The binder covers a patch of a ferric uptake regulation protein from an unclassified Prevotella, where helices lie beside strands and a loop. The surface mixes charged, polar and aromatic side chains.

Target sequence: MEQNVARDKAKALLNDYLEMNNHRKTPERYAILDAIASMDEQFSLDQLMEKLTGELRFPVSRATLYNTMNLFVKLRIVFRHRLASKTTYEFCQFEGGNIHQVCSNCGKIVLLQSSEVEDAIEKMRLKRFKRDGFAVYIYGICSTCQAKITRKKNNEK

Starting binder, an 84-residue minibinder: MSKKEEAIKLIEESKKYDKNPNEKLIKALEIVLEIGDEELLDQVAELFMEKFENGWKILKKVLEKIFKKGKGENLKKMKKYLFQ

The two are predicted to dock like this:
Amino acid sequence: MEQNVARDKAKALLNDYLEMNNHRKTPERYAILDAIASMDEQFSLDQLMEKLTGELRFPVSRATLYNTMNLFVKLRIVFRHRLASKTTYEFCQFEGGNIHQVCSNCGKIVLLQSSEVEDAIEKMRLKRFKRDGFAVYIYGICSTCQAKITRKKNNEK
Amino acid sequence: MSKKEEAIKLIEESKKYDKNPNEKLIKALEIVLEIGDEELLDQVAELFMEKFENGWKILKKVLEKIFKKGKGENLKKMKKYLFQ
């Protein structure tokens, strides 16, 4: 089944980091990773906490979430998105699906696929650097927000 | 200006061109803990993590100092929110 490939890659990244740095493999980090891998496209810390405490019955402190999510952002297991006063997170799908279409008005993110963009990035010459990933962000206004903007202008006239 | 509005202003000012926003973030944290605003606490905590290499360590030390000096129902609530 293809649906757990990203989860397995994320676990490998976490394992490698913890082993390399002689850190403990605590159950909280893996429980949070499993919860994230089962979440929909975008989620808040509150939604993650509700998933852990309720459905998964693995409560963690808010402090633990701050630390773990910061680590997961550093390891590129998750993306952290900020628009206006709102912060959301997104599980990284690894290879393919790293191209984000972001509405600057509402913050909605759509994952795009393009082998042409991926190929172009892979062909870039890097300077004494081992590439382990990339992310692309395309900013604009979604159709829903554009329609709202058009209606607002029409009402003002 | 309300305490919530003051905290929001300090948070926004700390995001801008300030190389060392510690004073503004610490003041914002104090106000947020005093008023008991969970959403603003998350924002302040995440800024500490984002802007500073040892952000959690810094935040934890500041929190310990505030909780040691301060009293009140909101501080107890916020400590519970963070650590329980």

The binder's third helix runs across target R62 and Y66 toward target R82, T87 and Y89, while its fourth and fifth helices lie near target A63. All structures and binding effects described here are computed, not measured. Each variant is compared with the baseline, the best design up to that point, and every edit is to the binder.

## Helices 1 and 5

What does K15F+L82I+F83I do? Binder K15 has no steady target contact, L82 rests on target Y66 and forms backbone hydrogen bonds with target R62 and A63, and F83 lies against that alanine.

Predicted binding is sharply reduced, and the variant has no reliable placement on the target. Isoleucine branches close to the backbone and may disturb the end of helix 5, though the edits cannot be judged separately.

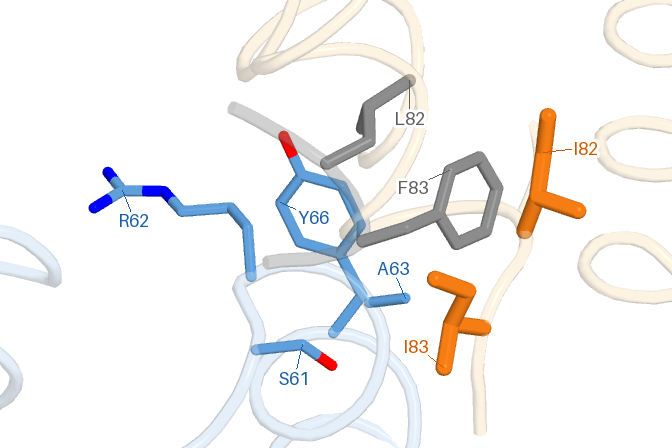
L82I and F83I overlaid on the baseline pose near target R62, A63 and Y66, with old side chains in gray, new ones in orange and target residues in blue. Here and below, any dashes link polar atoms that lie close in one sampled model; only those that persist from model to model count as bonds in the text.

## Along helix 3

How does L41W+A45M+E50R fare? Binder L41 grazes target Y66, A45 sits against that ring, and E50 forms a salt bridge with target R82.

The modelled interaction gets much weaker, with no dependable pose. Larger side chains may crowd the tyrosine, and the charge reversal would set one arginine against another. Either could be responsible.

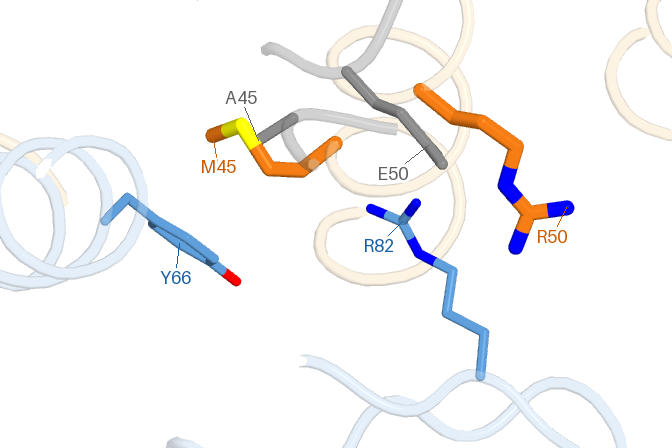
A45M and E50R with target Y66 and R82.

## Two acids and a leucine

What follows from D42E+E46L+L82F? Binder D42 pairs with target R62 and both hydrogen-bonds to and leans on target Y66, although it is near the like-charged target D46. Binder E46 forms a salt bridge with target R82 and hydrogen bonds with target T87 and Y89. Binder L82 meets target R62, A63 and Y66.

This variant comes out far behind in the prediction, and its position is uncertain. Leucine cannot make the glutamate's polar bonds, which is a plausible cause, but the other edits may contribute.

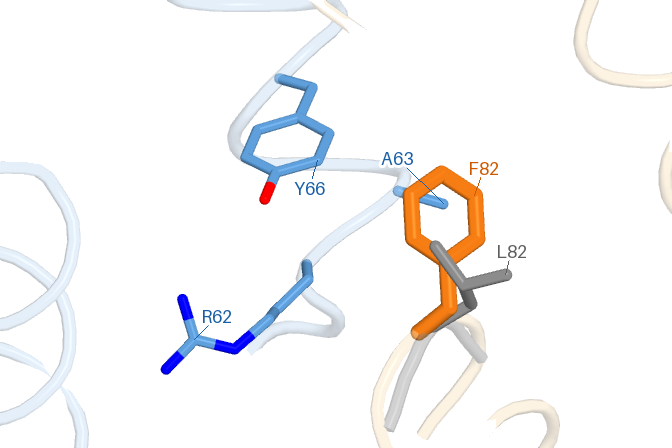
L82F beside target R62, A63 and Y66.

## Position 41

What happens with L41D alone? The binder's leucine only brushes target Y66.

The predicted effect is strongly negative, and no convincing pose emerges. So light a contact does not explain the result. The leucine may support the binder's own packing, where a charged aspartate, also a poor helix former, would fit badly.

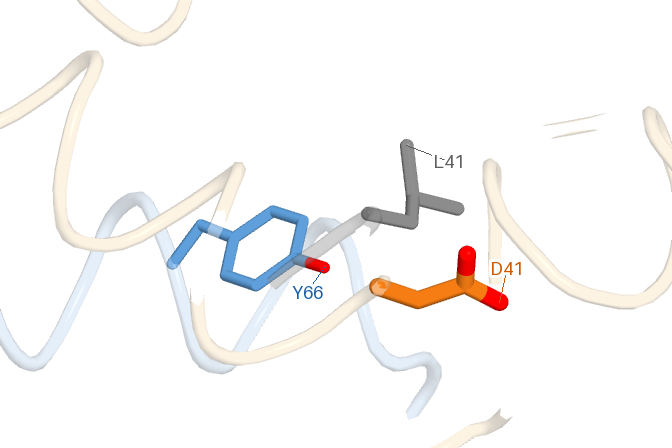
L41D overlaid on the baseline pose beside target Y66.

## Helix 3 and the tail

Where does D42W+E50Y+Q84E lead? Binder D42 bonds to target R62 and Y66, E50 pairs with target R82, and the terminal Q84 skims target V60 and S61.

The combination is predicted to impair binding severely, leaving the arrangement of the complex unresolved. Aromatic rings replace acids that face arginines, so lost salt bridges and added bulk are both possible reasons.

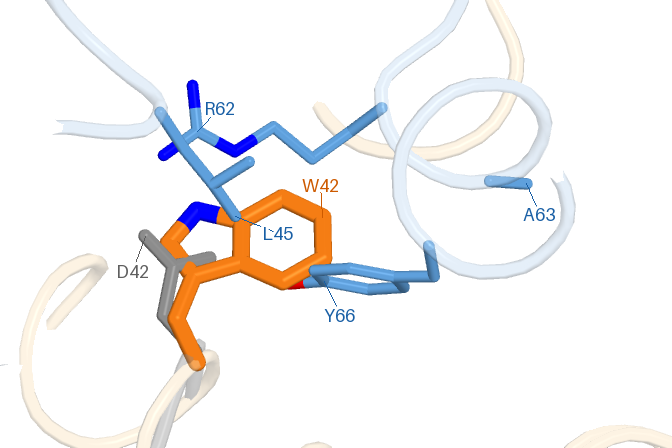
D42W overlaid on the baseline pose among target L45, R62, A63 and Y66.

## The acidic stripe

How does the design respond to D42H+E46L+E50I? These binder acids line one side of helix 3, with D42 paired to target R62, and E46 and E50 to target R82.

Predicted binding falls steeply, and the model cannot place the binder with confidence. The stripe probably serves to complement the target's positive charge, though this variant cannot show which acid matters most.

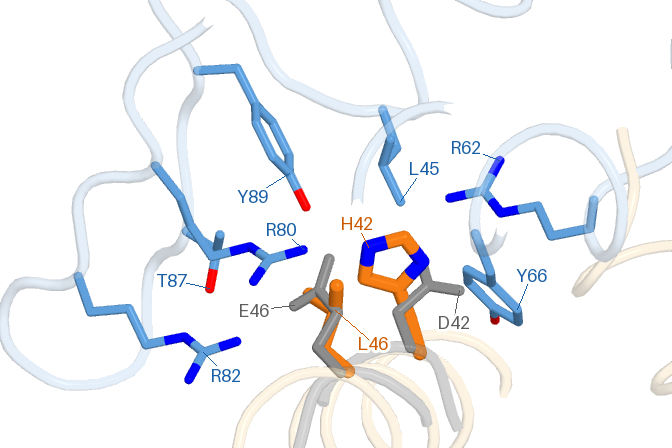
D42H and E46L overlaid on the baseline pose, with target R62, Y66, R82, T87 and Y89 among the residues drawn.

## Position 81

What is the effect of Y81F? The binder's tyrosine lies against target R62 and hydrogen-bonds to it.

The modelled interaction gets stronger, and Y81F enters the baseline. Phenylalanine keeps the packing on target R62 without the hydrogen bond, while binder E50 gains a salt bridge with target R80. The hydroxyl appears dispensable, and removing it may let the binder settle a little differently.

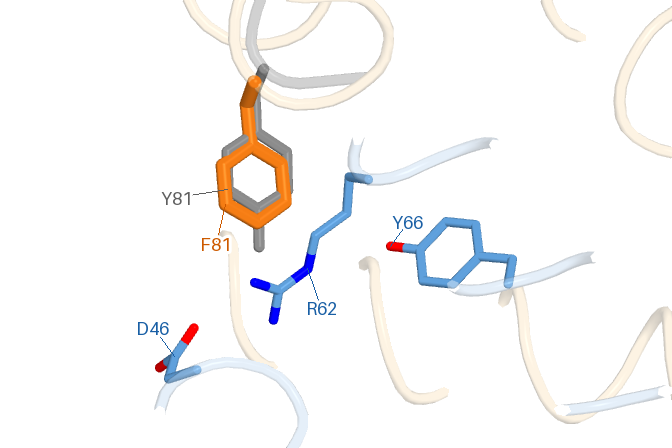
Y81F with target D46, R62 and Y66.

## Positions 41, 42 and 50

What comes of L41F+D42N+E50D? Binder L41 is at the edge of target Y66, D42 bonds to target R62 and Y66, and E50 now reaches target R80 and R82.

The predicted effect is heavily negative, with no trustworthy pose. Asparagine removes the charge at 42, aspartate shortens the reach at 50, and phenylalanine adds bulk at 41. Each is a modest change chemically, and their shares of the loss are unknown.

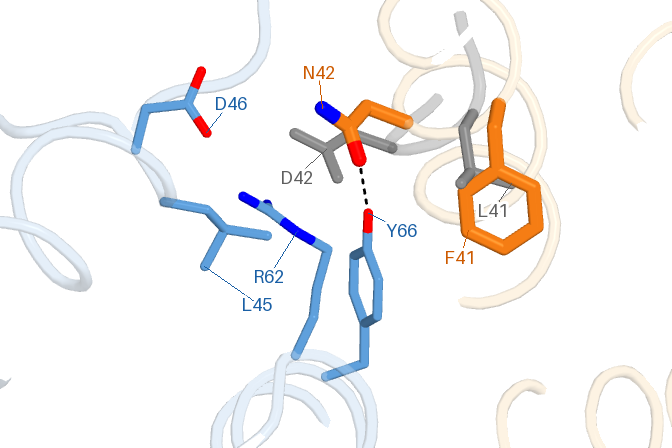
D42N and L41F near target L45, D46, R62 and Y66.

## Position 45

What does A45F do on its own? The binder's alanine presses its methyl group against target Y66.

Predicted binding is greatly reduced. Phenylalanine still touches the tyrosine, but binder L82 loses its packing there and binder E50 loses its salt bridge with target R80. The larger ring probably displaces neighboring contacts, suggesting a space suited to a small residue. That also fits the earlier variant containing A45M.

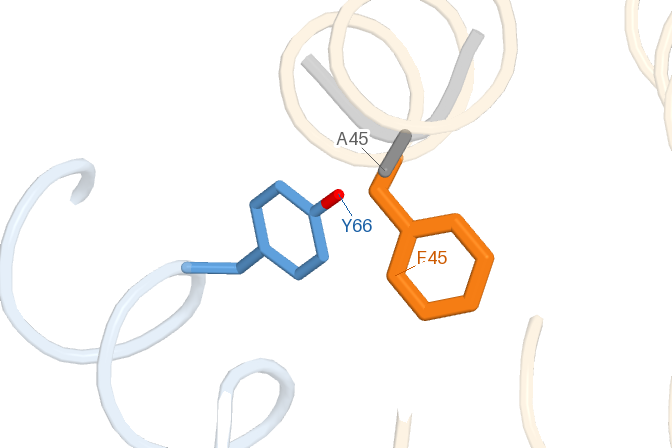
A45F beside target Y66.

## Helices 3 and 4

How does D42E+E46L+L59F compare? Binder D42 bonds to target R62 and Y66, E46 bonds to target R82, T87 and Y89, and L59 has no steady target contact.

It comes out well behind in the prediction. Binder E42 lies against target L45 and Y66, and L46 against target T87, but the salt bridges and hydrogen bonds at both positions are gone. Binder F59 grazes target Y66, and binder M49 gains packing on it. Such contacts seem a poor substitute for the polar network, although no edit is isolated.

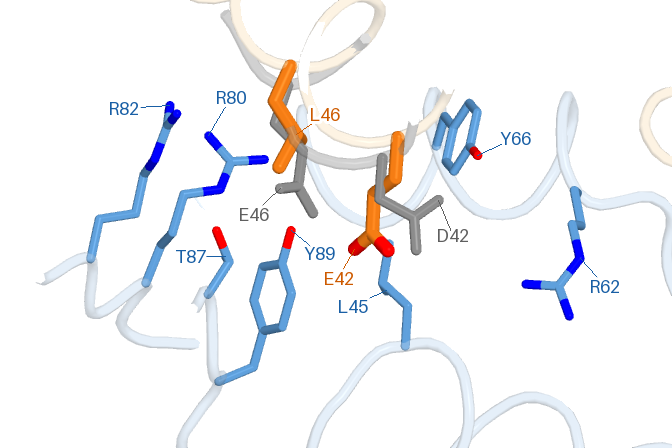
E46L and D42E, with target L45, R62, Y66, R82, T87 and Y89 among the residues drawn.

## Surface charges

What results from K4E+K15Q+F81R? Neither binder lysine touches the target steadily, and F81 rests on target R62.

Predicted binding is improved, and all three edits carry forward. Binder R81 forms a salt bridge with target D46 and still lies against target R62 despite their like charges, with a backbone hydrogen bond there too. Binder E4 brushes target S85, and Q15 brushes target R82.

Elsewhere, binder L40, Q43 and E46 gain packing on target S85, R82 and Y66, respectively. Binder E46 loses its hydrogen bond to target T87, M49 its packing on target N70, and E50 its bridge to target R80. The new charge pair may help, as may removing lysines near an arginine-rich surface, but the credit cannot be divided.

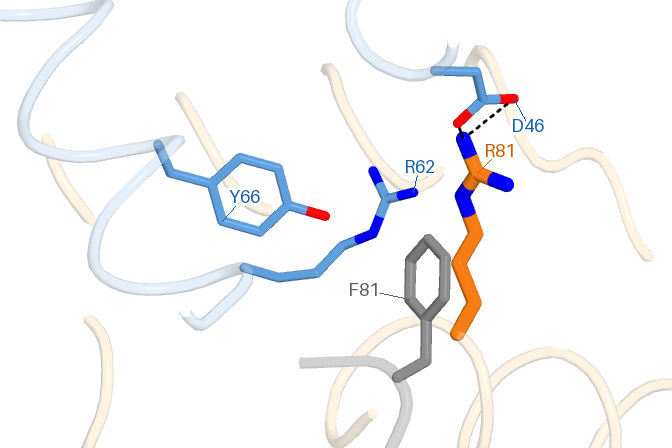
F81R with target D46, R62 and Y66.

## Nonpolar side chains

What about L47A+L75I+F83L? None of these binder residues has a steady target contact in the current baseline.

The variant comes out ahead in the prediction and becomes the baseline. The new side chains also make no lasting target contact. However, binder E39 gains packing and a salt bridge with target K86, and binder Q84 gains a backbone hydrogen bond with target R62. The effect is presumably indirect, perhaps through altered packing among the binder's helices.

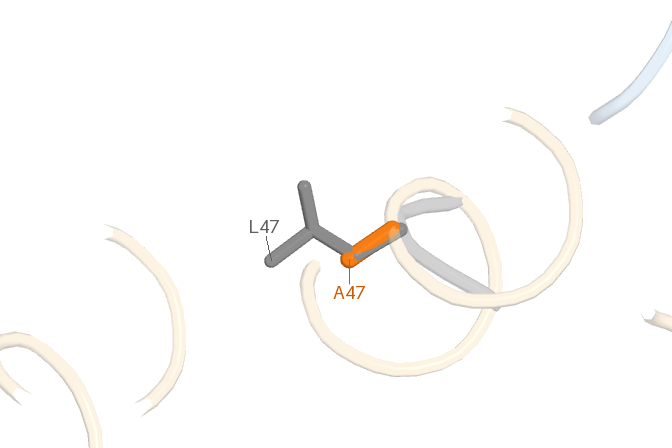
L47A, with no target residue near enough to be drawn.

## The middle of helix 3

How does Q43L+E46Y+M49I turn out? Binder Q43 leans on target R82 and hydrogen-bonds to target T87 and the backbone of target A84 and S85. Binder E46 now pairs with target R80 and R82 and also meets target Y66, N70 and Y89. Binder M49 spreads across target A63, Y66 and N67.

The modelled interaction becomes far weaker, and no pose is well supported. Losing the amide and the acid would remove much of the bonding to the target's strands and loop, while isoleucine may lack methionine's reach.

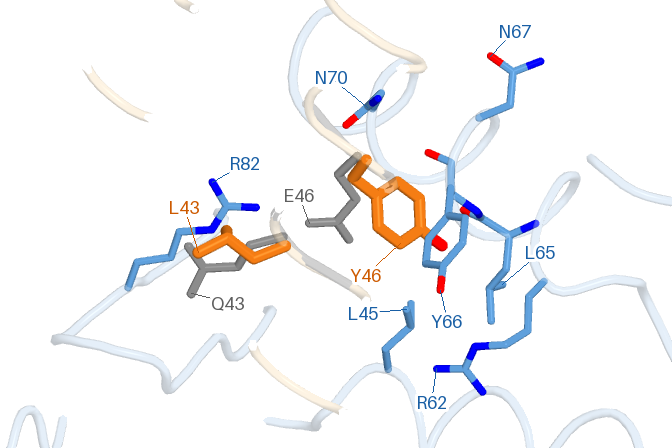
Q43L and E46Y overlaid on the baseline pose, with target R62, Y66, N70 and R82 among the residues drawn.

## Positions 40, 43 and 84

What changes with L40T+Q43N+Q84L? Binder L40 rests on target S85, and Q43 bonds to target A84, S85 and T87. Binder Q84 lies against target M49 and R62, with a backbone hydrogen bond to the arginine.

These edits are predicted to impair binding greatly, and the binder's placement is unclear. Asparagine keeps the amide but may be too short to reach its partners. The other edits could matter as well.

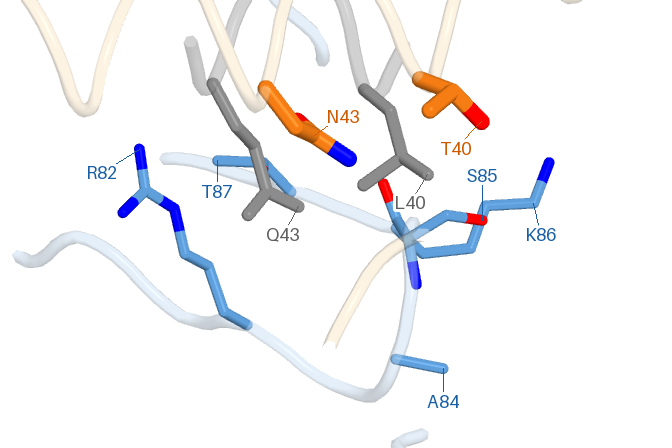
Q43N and L40T overlaid on the baseline pose near target R82, A84, S85, K86 and T87.

## Positions 8, 43 and 49

What does I8Q+Q43T+M49L bring? Binder I8 touches target A84, Q43 bonds to the same target loop, and M49 covers target A63, Y66 and N67.

Predicted binding drops a long way, again without a reliable pose. Threonine, like leucine and asparagine, may be unable to reproduce glutamine's long polar reach, though position 43 is never edited alone.

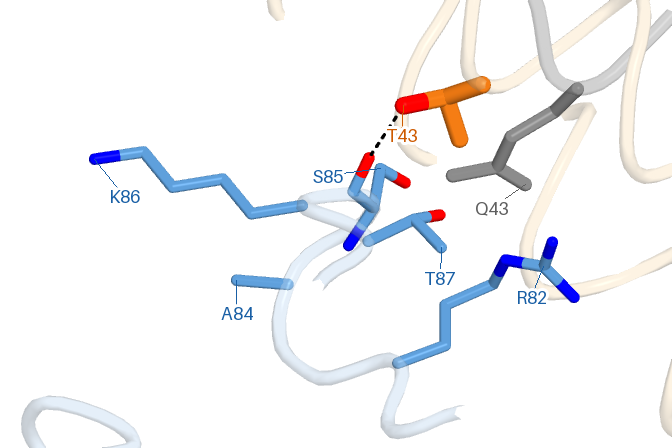
Q43T with target R82, A84, S85, K86 and T87.

## What the target wants

The best design overall carries K4E+K15Q+L47A+L75I+Y81R+F83L. It comes out far ahead of the start in the prediction, and its interface is modelled with confidence.

Final sequence: MSKEEEAIKLIEESQKYDKNPNEKLIKALEIVLEIGDEELLDQVAEAFMEKFENGWKILKKVLEKIFKKGKGENIKKMKKRLLQ

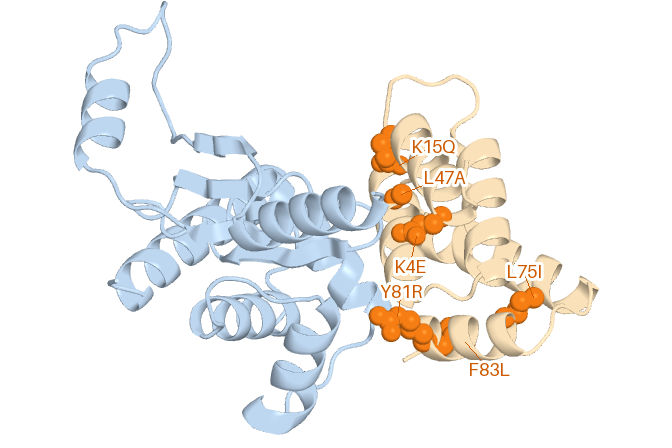
The whole final complex, with the target in pale blue, the binder in pale orange and side chains that differ from the start as orange spheres.

The predictions favor acids on helix 3 facing the target's basic residues: binder D42 at target R62, binder E46 at target R80 and R82, and binder E39 at target K86. They also favor a long, neutral hydrogen-bonding side chain, glutamine, at binder position 43 beside the target loop. These preferences rest on modelled contacts and combined edits.

Around target Y66, the favored arrangement is a small binder A45 surrounded by the nonpolar M49, W56 and L82. At binder position 81, phenylalanine comes out ahead of tyrosine in the prediction, and the best design uses arginine, which keeps the packing on target R62 while reaching target D46.

The clearest things to avoid, each shown by a single edit, are a bulky ring at binder position 45 and aspartate at 41. The predictions also disfavor combinations that remove the helix 3 acids or change the reach of binder D42 or Q43.